Interviewer: How does the starting design, a 78-residue minibinder, sit on its target, a NIPSNAP domain-containing protein from Paenibacillus?

Target: MKQMDRIIFVEYRILPEAKERYLTVIRRQLKHRPDVVLYEGTDQPNVFVEQWLGTTADDYAALKKLRREGTDGWDEVTACIAGGVDKLHIWEFQRSPIVPEE

Starting binder: MSLREAIRAGDPVYEAKDPDTGVTVYVAEKFMLEMFAEVRKRFPDYWDPDIPNTPELERQIFEYMAAMSQAAIEELKQ

Here is the predicted structure of the unmutated complex.
Amino acid sequence: MKQMDRIIFVEYRILPEAKERYLTVIRRQLKHRPDVVLYEGTDQPNVFVEQWLGTTADDYAALKKLRREGTDGWDEVTACIAGGVDKLHIWEFQRSPIVPEE
Amino acid sequence: MSLREAIRAGDPVYEAKDPDTGVTVYVAEKFMLEMFAEVRKRFPDYWDPDIPNTPELERQIFEYMAAMSQAAIEELKQ
């Protein structure tokens, strides 16, 4: 049974001149990944956040390697990022046992 | 939407812990967007394509995220 106890955020800013190319590429990369939700900043244009739901610890290591090395077509995403791979920010969180008492 | 509001609405809460210091960041799914927006305002160098990220800058950002989230968690422990 797959644990749904982790989440990964991938955050970056897209060069304005690359936005159309980025949208084409990211749509392709996420086509078969219903567990990923893509957000665009409402008052910070060209900022995007990928939310990878239901991941495992192995997925985080694999995703970092994949995105930073740019394999499997992910280099096309990095090429659109303002500052390139250095500005591709990846964070992992896990479910917290915190439950409100009051 | 604040972290307190997200927790009261029943949104899942996530955490990230620095294994060396024990410092912990708490987020809810939608609160993380607000947190990242605040980080962008506070640490413009992090998003400047001409300024490299450093481990020190990343640590400062982590601590800032922790400070933002922990006040809400402290209130919930009352």

Designer: All structures and binding outcomes here are computed, not measured. The binder's first strand pairs with the backbone of target Gln94 and Ser96. Its second helix covers the target's sheet around Phe9, and the following loop hydrogen-bonds to target Lys87. Each mutant is built on and compared with the best binder so far, the parent sequence.

Interviewer: Does Y14F/A16H make it bind better?

Designer: No, it is predicted to bind worse. Binder Phe14 keeps the tyrosine's packing and adds target Arg6, while binder His16 reaches target Trp91 and the Glu92 backbone. Elsewhere, contacts with target Asp86 and Trp91 are lost. These exchanges don't clearly explain the decline, and the starting sequence stays.

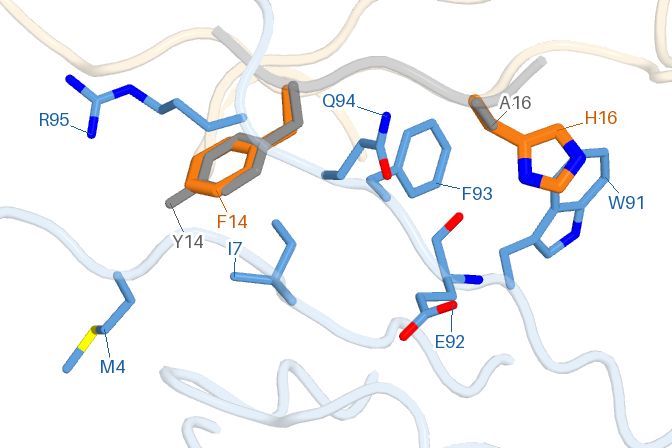
Y14F/A16H, with old side chains gray, new ones orange, and target residues including Trp91, Glu92 and Phe93 blue. Each close-up shows one of several predicted models, with close polar atoms joined by dashes; some don't hold up in repeat predictions, and the text doesn't count them.

Interviewer: Is Y14F/W47L at least as good as the parent sequence?

Designer: Yes, and the prediction surpasses it, so both edits carry forward. Binder Phe14 keeps the same partners. In the binder's loop, Leu47 trades tryptophan's contacts with target Glu11 and His89 for Arg13 and Val47, and binder Tyr46 now hydrogen-bonds to target Glu11. A smaller hydrophobic residue may let the loop settle, though neither edit is tested alone.

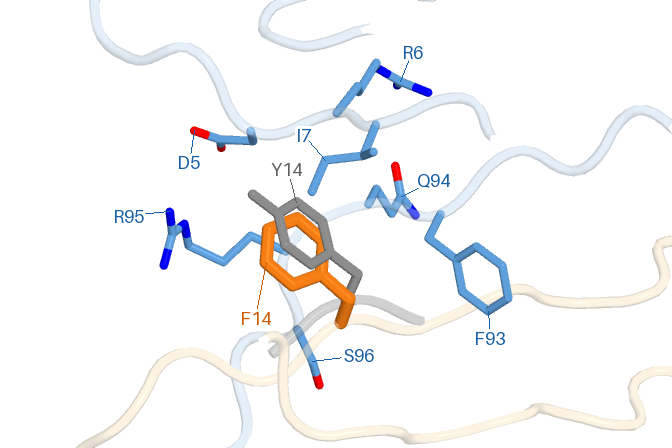
Y14F beside target Ile7, Phe93 and Arg95.

Interviewer: Does L47A/I61Q make a better binder?

Designer: No, a far worse one by prediction. Binder Ala47 gives up leucine's packing against target Tyr12, Arg13 and Val47, while binder Gln61, in the third helix, still meets target Trp91. Alanine is probably too short to anchor the loop.

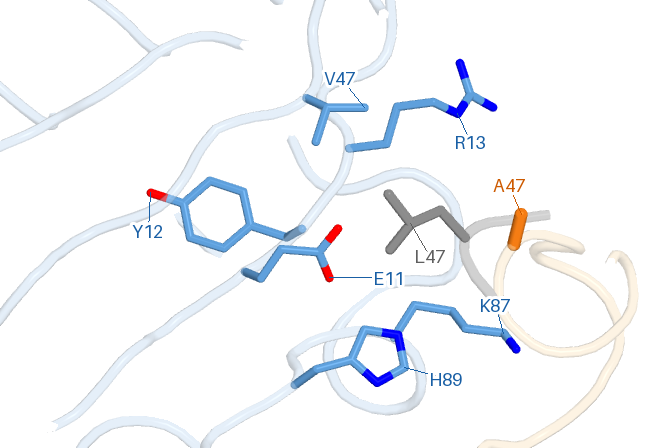
L47A near target Tyr12, Arg13 and Val47.

Interviewer: Rate E15P/Y46F: helps, hurts or neutral?

Designer: It hurts predicted binding badly, and the binder shifts. Pro15, in its first strand, has no backbone NH, and pairing with target Gln94 passes to binder Lys17. Binder Phe46 lacks the hydroxyl that bonded to target Glu11 and Trp91. Either loss could matter.

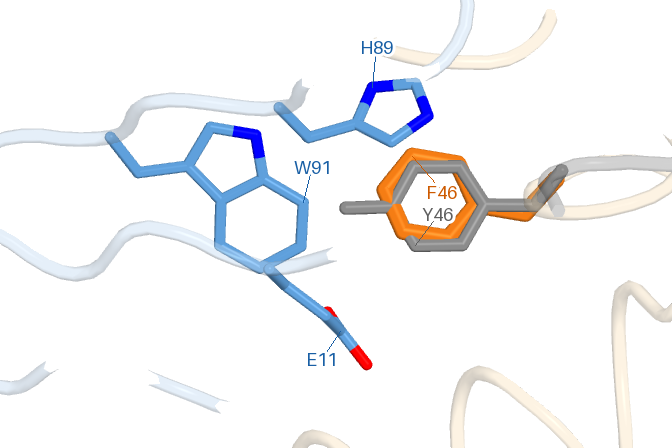
Y46F with target Glu11, His89 and Trp91.

Interviewer: Does A16H/S69N improve binding?

Designer: Yes, computed binding goes up, and both edits are kept. Where alanine met only target Phe93, binder His16 also lies against target Trp91 and hydrogen-bonds to the Glu92 backbone. A polar ring plausibly suits this aromatic strand edge. Binder position 69 makes no lasting contact either way. Still, A16H was also in the first, weaker mutant, so the accompanying edits seem to matter.

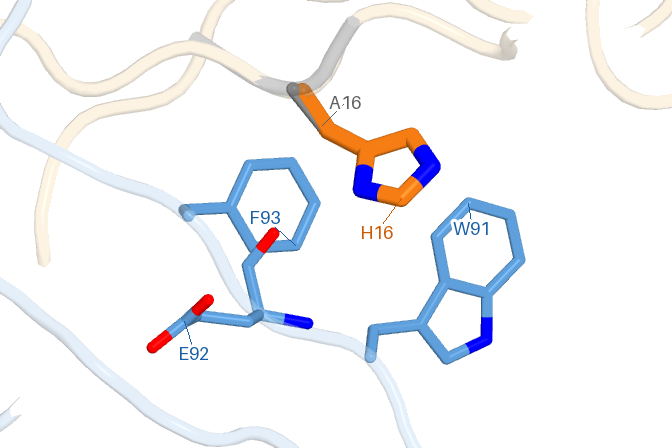
A16H with target Trp91, Glu92 and Phe93.

Interviewer: Does F36H/D45N at least match this parent sequence?

Designer: No, it is predicted to fall far short. In the binder's second helix, His36 stays against target Phe9, Trp91 and Phe93 but loses Glu11. Binder Asn45 keeps the loop's backbone bond to target Lys87. Burying a more polar ring among those aromatics may be the cost.

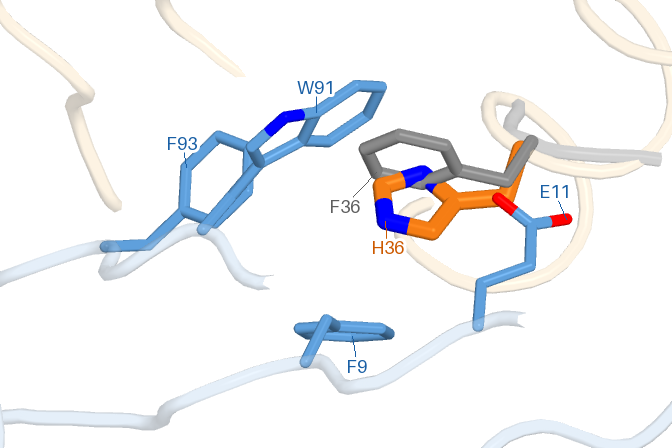
F36H among target Phe9, Trp91 and Phe93.

Interviewer: Is the binder better with F14Y/F36Y?

Designer: No, it is modelled as much worse. Each edit adds a hydroxyl. Binder Tyr14 gains a hydrogen bond to the backbone of target Met4, while binder Tyr36 loses target Glu11. I suspect the aromatic patch again disfavors polarity, but the two effects can't be separated.

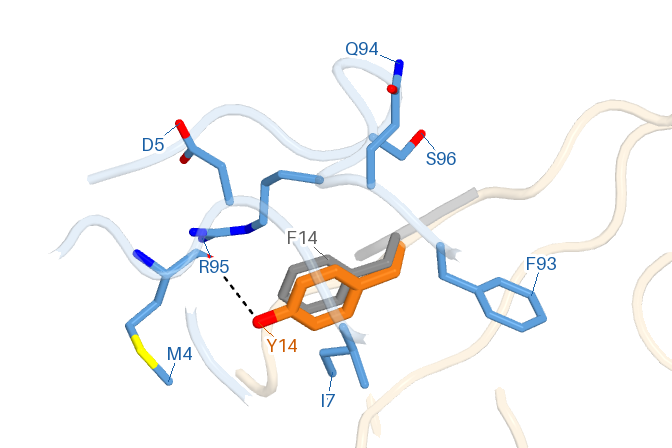
F14Y near target Met4, Ile7 and Phe93.

Interviewer: Does L33F/L76A help, hurt or change nothing?

Designer: It hurts greatly in the prediction. Binder Phe33, in the second helix, spreads from target Tyr39 onto Glu40, Gly41 and Val49. Near the binder's end, Ala76 loses leucine's contact with target Ile98. The ring may fit awkwardly, or the third helix may need that hold.

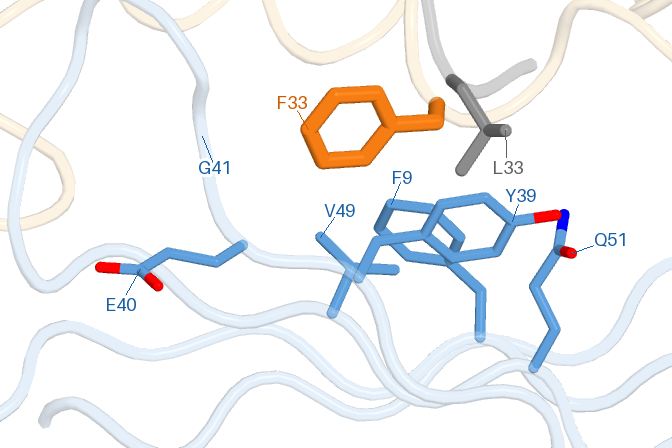
L33F beside target Tyr39, Glu40, Gly41 and Val49.

Interviewer: Does V27F/D48E strengthen binding?

Designer: No, predicted binding drops sharply. Binder Phe27, in the second strand, meets target Phe93 as valine did, and binder Glu48 adds a salt bridge to target Arg13. However, binder Phe14, His16 and Glu29 each lose contact with a partner, perhaps displaced by the added bulk.

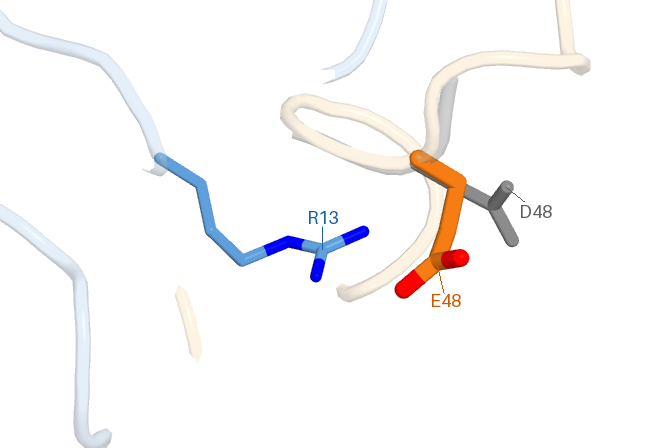
D48E with target Arg13.

Interviewer: Does N53D/F62L clear the bar set by the parent sequence?

Designer: Yes, it is predicted to exceed it, and both edits stay. In the binder's loop, Asp53 turns a hydrogen bond with target Lys87 into a salt bridge, and exchanges the target's Asp86 backbone for His89. A negative charge plausibly suits that lysine and histidine. Binder Leu62 touches target Trp91 as phenylalanine did, and may also contribute.

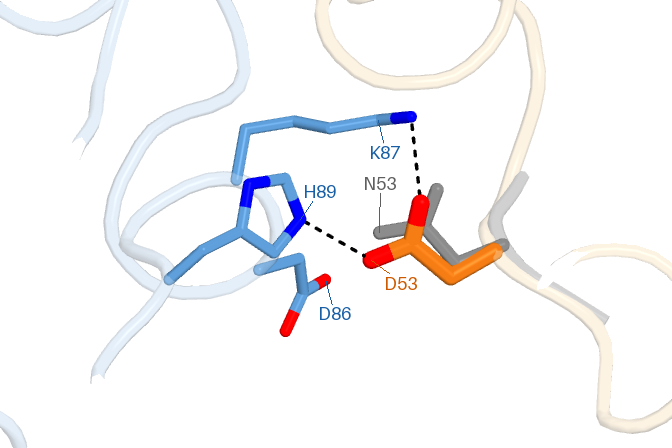
N53D with target Asp86, Lys87 and His89.

Interviewer: Does F14W/Y46W give a better binder?

Designer: No, a far weaker one is expected. Binder Trp14 keeps most of phenylalanine's partners but loses target Met4. Binder Trp46 hydrogen-bonds to target Glu11 instead of Trp91. Binder Glu29 also leaves target Gln51 and Leu53, suggesting that the larger rings disturb the wider fit.

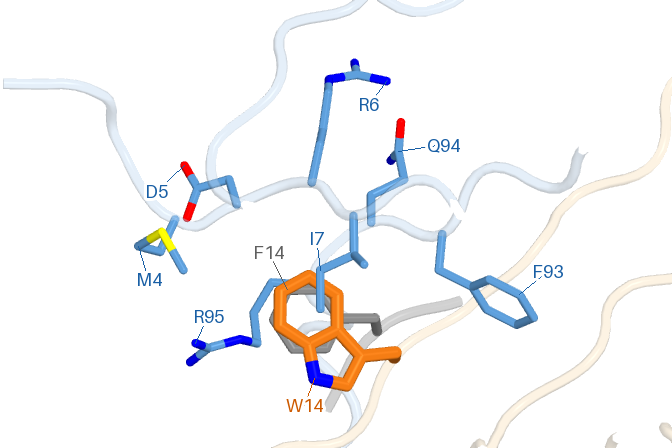
F14W near target Met4, Ile7 and Arg95.

Interviewer: How do you rate V13L/V25T?

Designer: It hurts modelled binding severely. Binder Leu13 keeps its backbone pairing with target Ser96 but moves from Val99 to Ile98. In the binder's second strand, Thr25 only grazes target Phe93, which valine rested against. Swapping a methyl for a hydroxyl may weaken that hydrophobic contact.

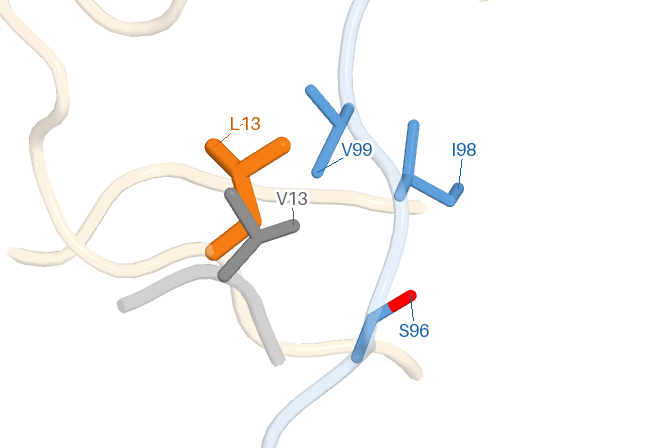
V13L with target Ser96, Ile98 and Val99.

Interviewer: Does L47Q/D48G raise affinity?

Designer: No, predicted affinity falls steeply. Binder Gln47 makes a backbone bond to target Arg13 but loses leucine's packing there and against target Tyr12 and Val47. Binder Gly48 loses the backbone bond to target Lys87. A more polar, flexible loop probably seats poorly.

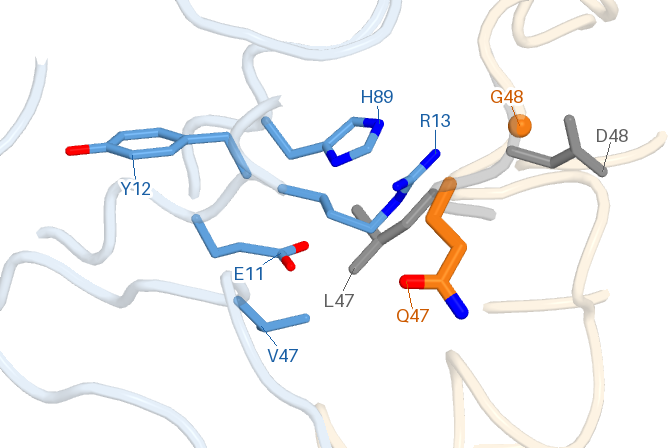
L47Q/D48G near target Tyr12, Arg13 and Val47.

Interviewer: Does F14D/M35W hold up against the parent sequence?

Designer: No, its computed binding is far below it. Binder Asp14 forms a salt bridge with target Arg95 but abandons the stretch from Met4 to Ile7. Binder Trp35 finds no stable partner, where methionine just brushed target Phe93. The charge pair seems a poor substitute for a broadly packed ring.

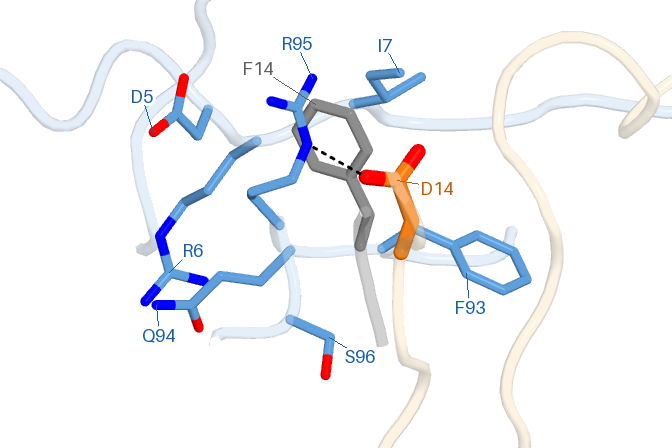
F14D near target Ile7, Phe93 and Arg95.

Interviewer: Does V13Y/D48N make the binder better?

Designer: No, much worse, according to the prediction. Binder Tyr13 adds packing and hydrogen bonds to the backbone of target Ile98 and Val99, while binder Asn48 still bonds to target Lys87. But binder Ile73 and Leu76 lose their hold on the target's tail, so tyrosine may be crowding out the third helix.

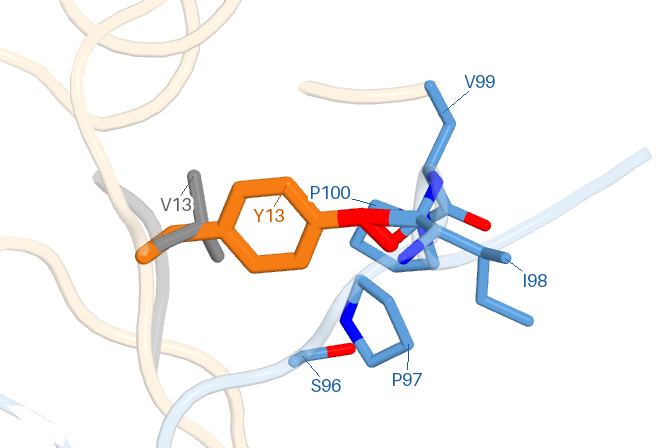
V13Y beside target Ser96, Ile98 and Val99.

Interviewer: Is L33K/D48S helpful, harmful or neutral?

Designer: Very harmful to predicted binding. Binder Lys33 still touches target Tyr39, and binder Ser48 keeps the backbone bond to target Lys87, so these contacts explain little. A charge may be unwelcome where leucine sat, or aspartate may help shape the loop.

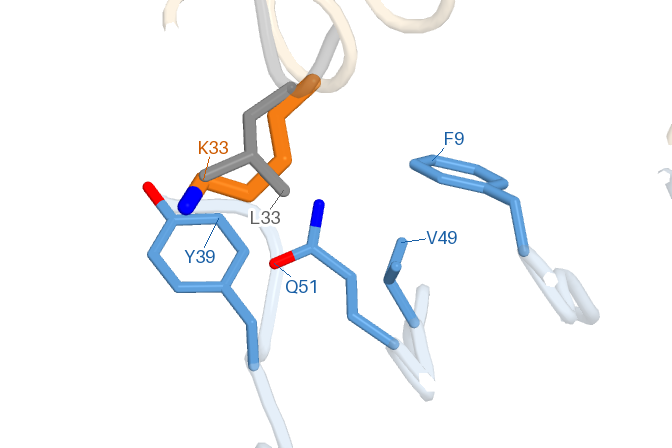
L33K near target Phe9, Tyr39 and Val49.

Interviewer: Does M32F/I51F bind the target more tightly?

Designer: No, it is expected to bind far more weakly. In the binder's second helix, Phe32 trades methionine's contacts with target Ile7 and Phe93 for Tyr39 and Val49, and binder Phe36 loses target Trp91 and Phe93. Binder Phe51 retains the backbone bond to target Lys87. Flexible methionine may fit where a rigid ring disturbs its neighbors.

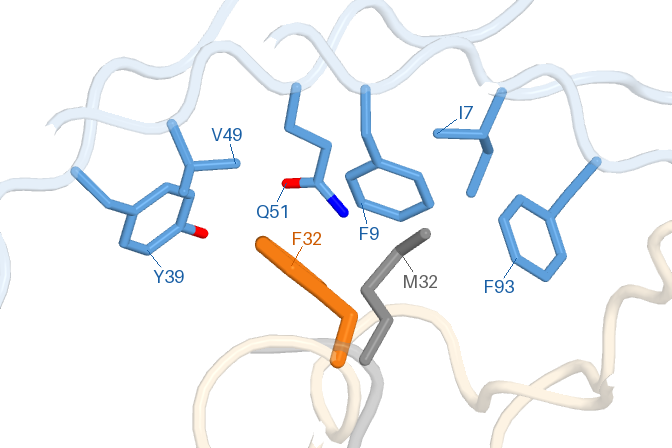
M32F among target Phe9, Tyr39, Val49 and Gln51.

Interviewer: Is E15P/I51R a match for the parent sequence?

Designer: No, the prediction falls far short. The mutant can't be placed reliably on the target, so its contacts are unknown. Binder Glu15 paired with target Gln94, and binder Ile51 bonded through its backbone to target Lys87. Proline disrupting the strand would fit both mutants containing E15P.

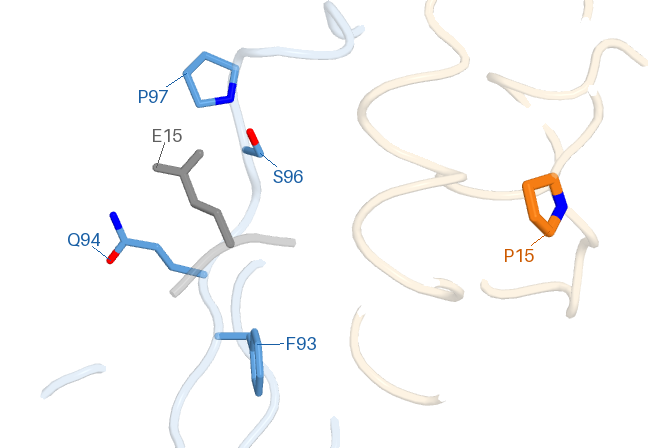
E15P laid onto the earlier design's pose, near target Gln94 and Ser96.

Interviewer: Does Y26M/L33V produce a better binder?

Designer: No, a much poorer one in the model. In the binder's second strand, Met26 loses tyrosine's packing against target Ser96 and Ile98, and binder Ile73 also leaves that isoleucine. Binder Val33 still meets target Tyr39. The lost ring may have helped hold the target's tail.

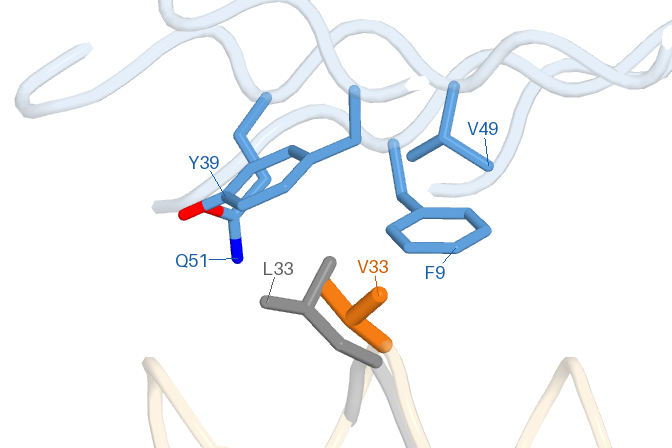
L33V near target Phe9, Tyr39 and Val49.

Interviewer: Which design comes out best?

Designer: The one carrying Y14F/A16H/W47L/N53D/F62L/S69N. It is predicted to bind far better than the start, with a confidently modelled interface.

Its sequence: MSLREAIRAGDPVFEHKDPDTGVTVYVAEKFMLEMFAEVRKRFPDYLDPDIPDTPELERQILEYMAAMNQAAIEELKQ

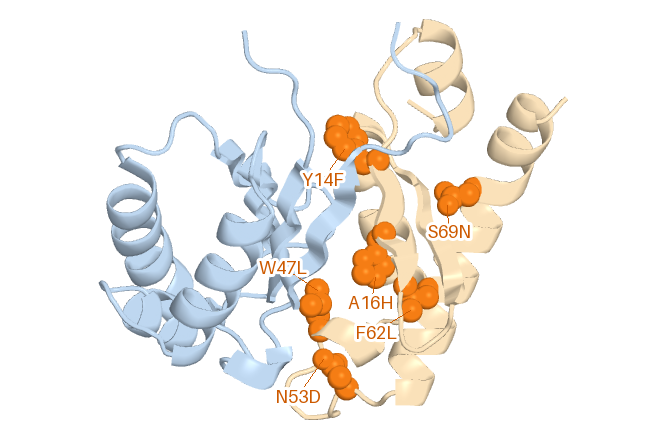
The final complex, with the target pale blue, the binder pale orange, and side chains that differ from the start as orange spheres.

Interviewer: What does this target want from a binder?

Designer: The edits come in pairs, so individual preferences are inferences. The predictions favor intact backbone pairing from binder positions 13 and 15 to target Ser96 and Gln94, with binder Phe14 and His16 alongside. Over the target's Phe9, Trp91 and Phe93 patch, they favor well-fitted hydrophobic side chains: binder Val25, Val27, Met32 and Phe36, with Leu33 nearby. Binder Tyr26, Ile73 and Leu76 hold target Ile98.

In the binder's loop, they favor tyrosine at 46, a medium hydrophobic residue at 47, and aspartate at 48 and 53, with backbone bonds and a salt bridge to target Lys87.

They disfavor proline in the pairing strand, polar groups on the aromatic patch, trimming leucine anchors to alanine, and larger rings that gain local contacts while displacing others.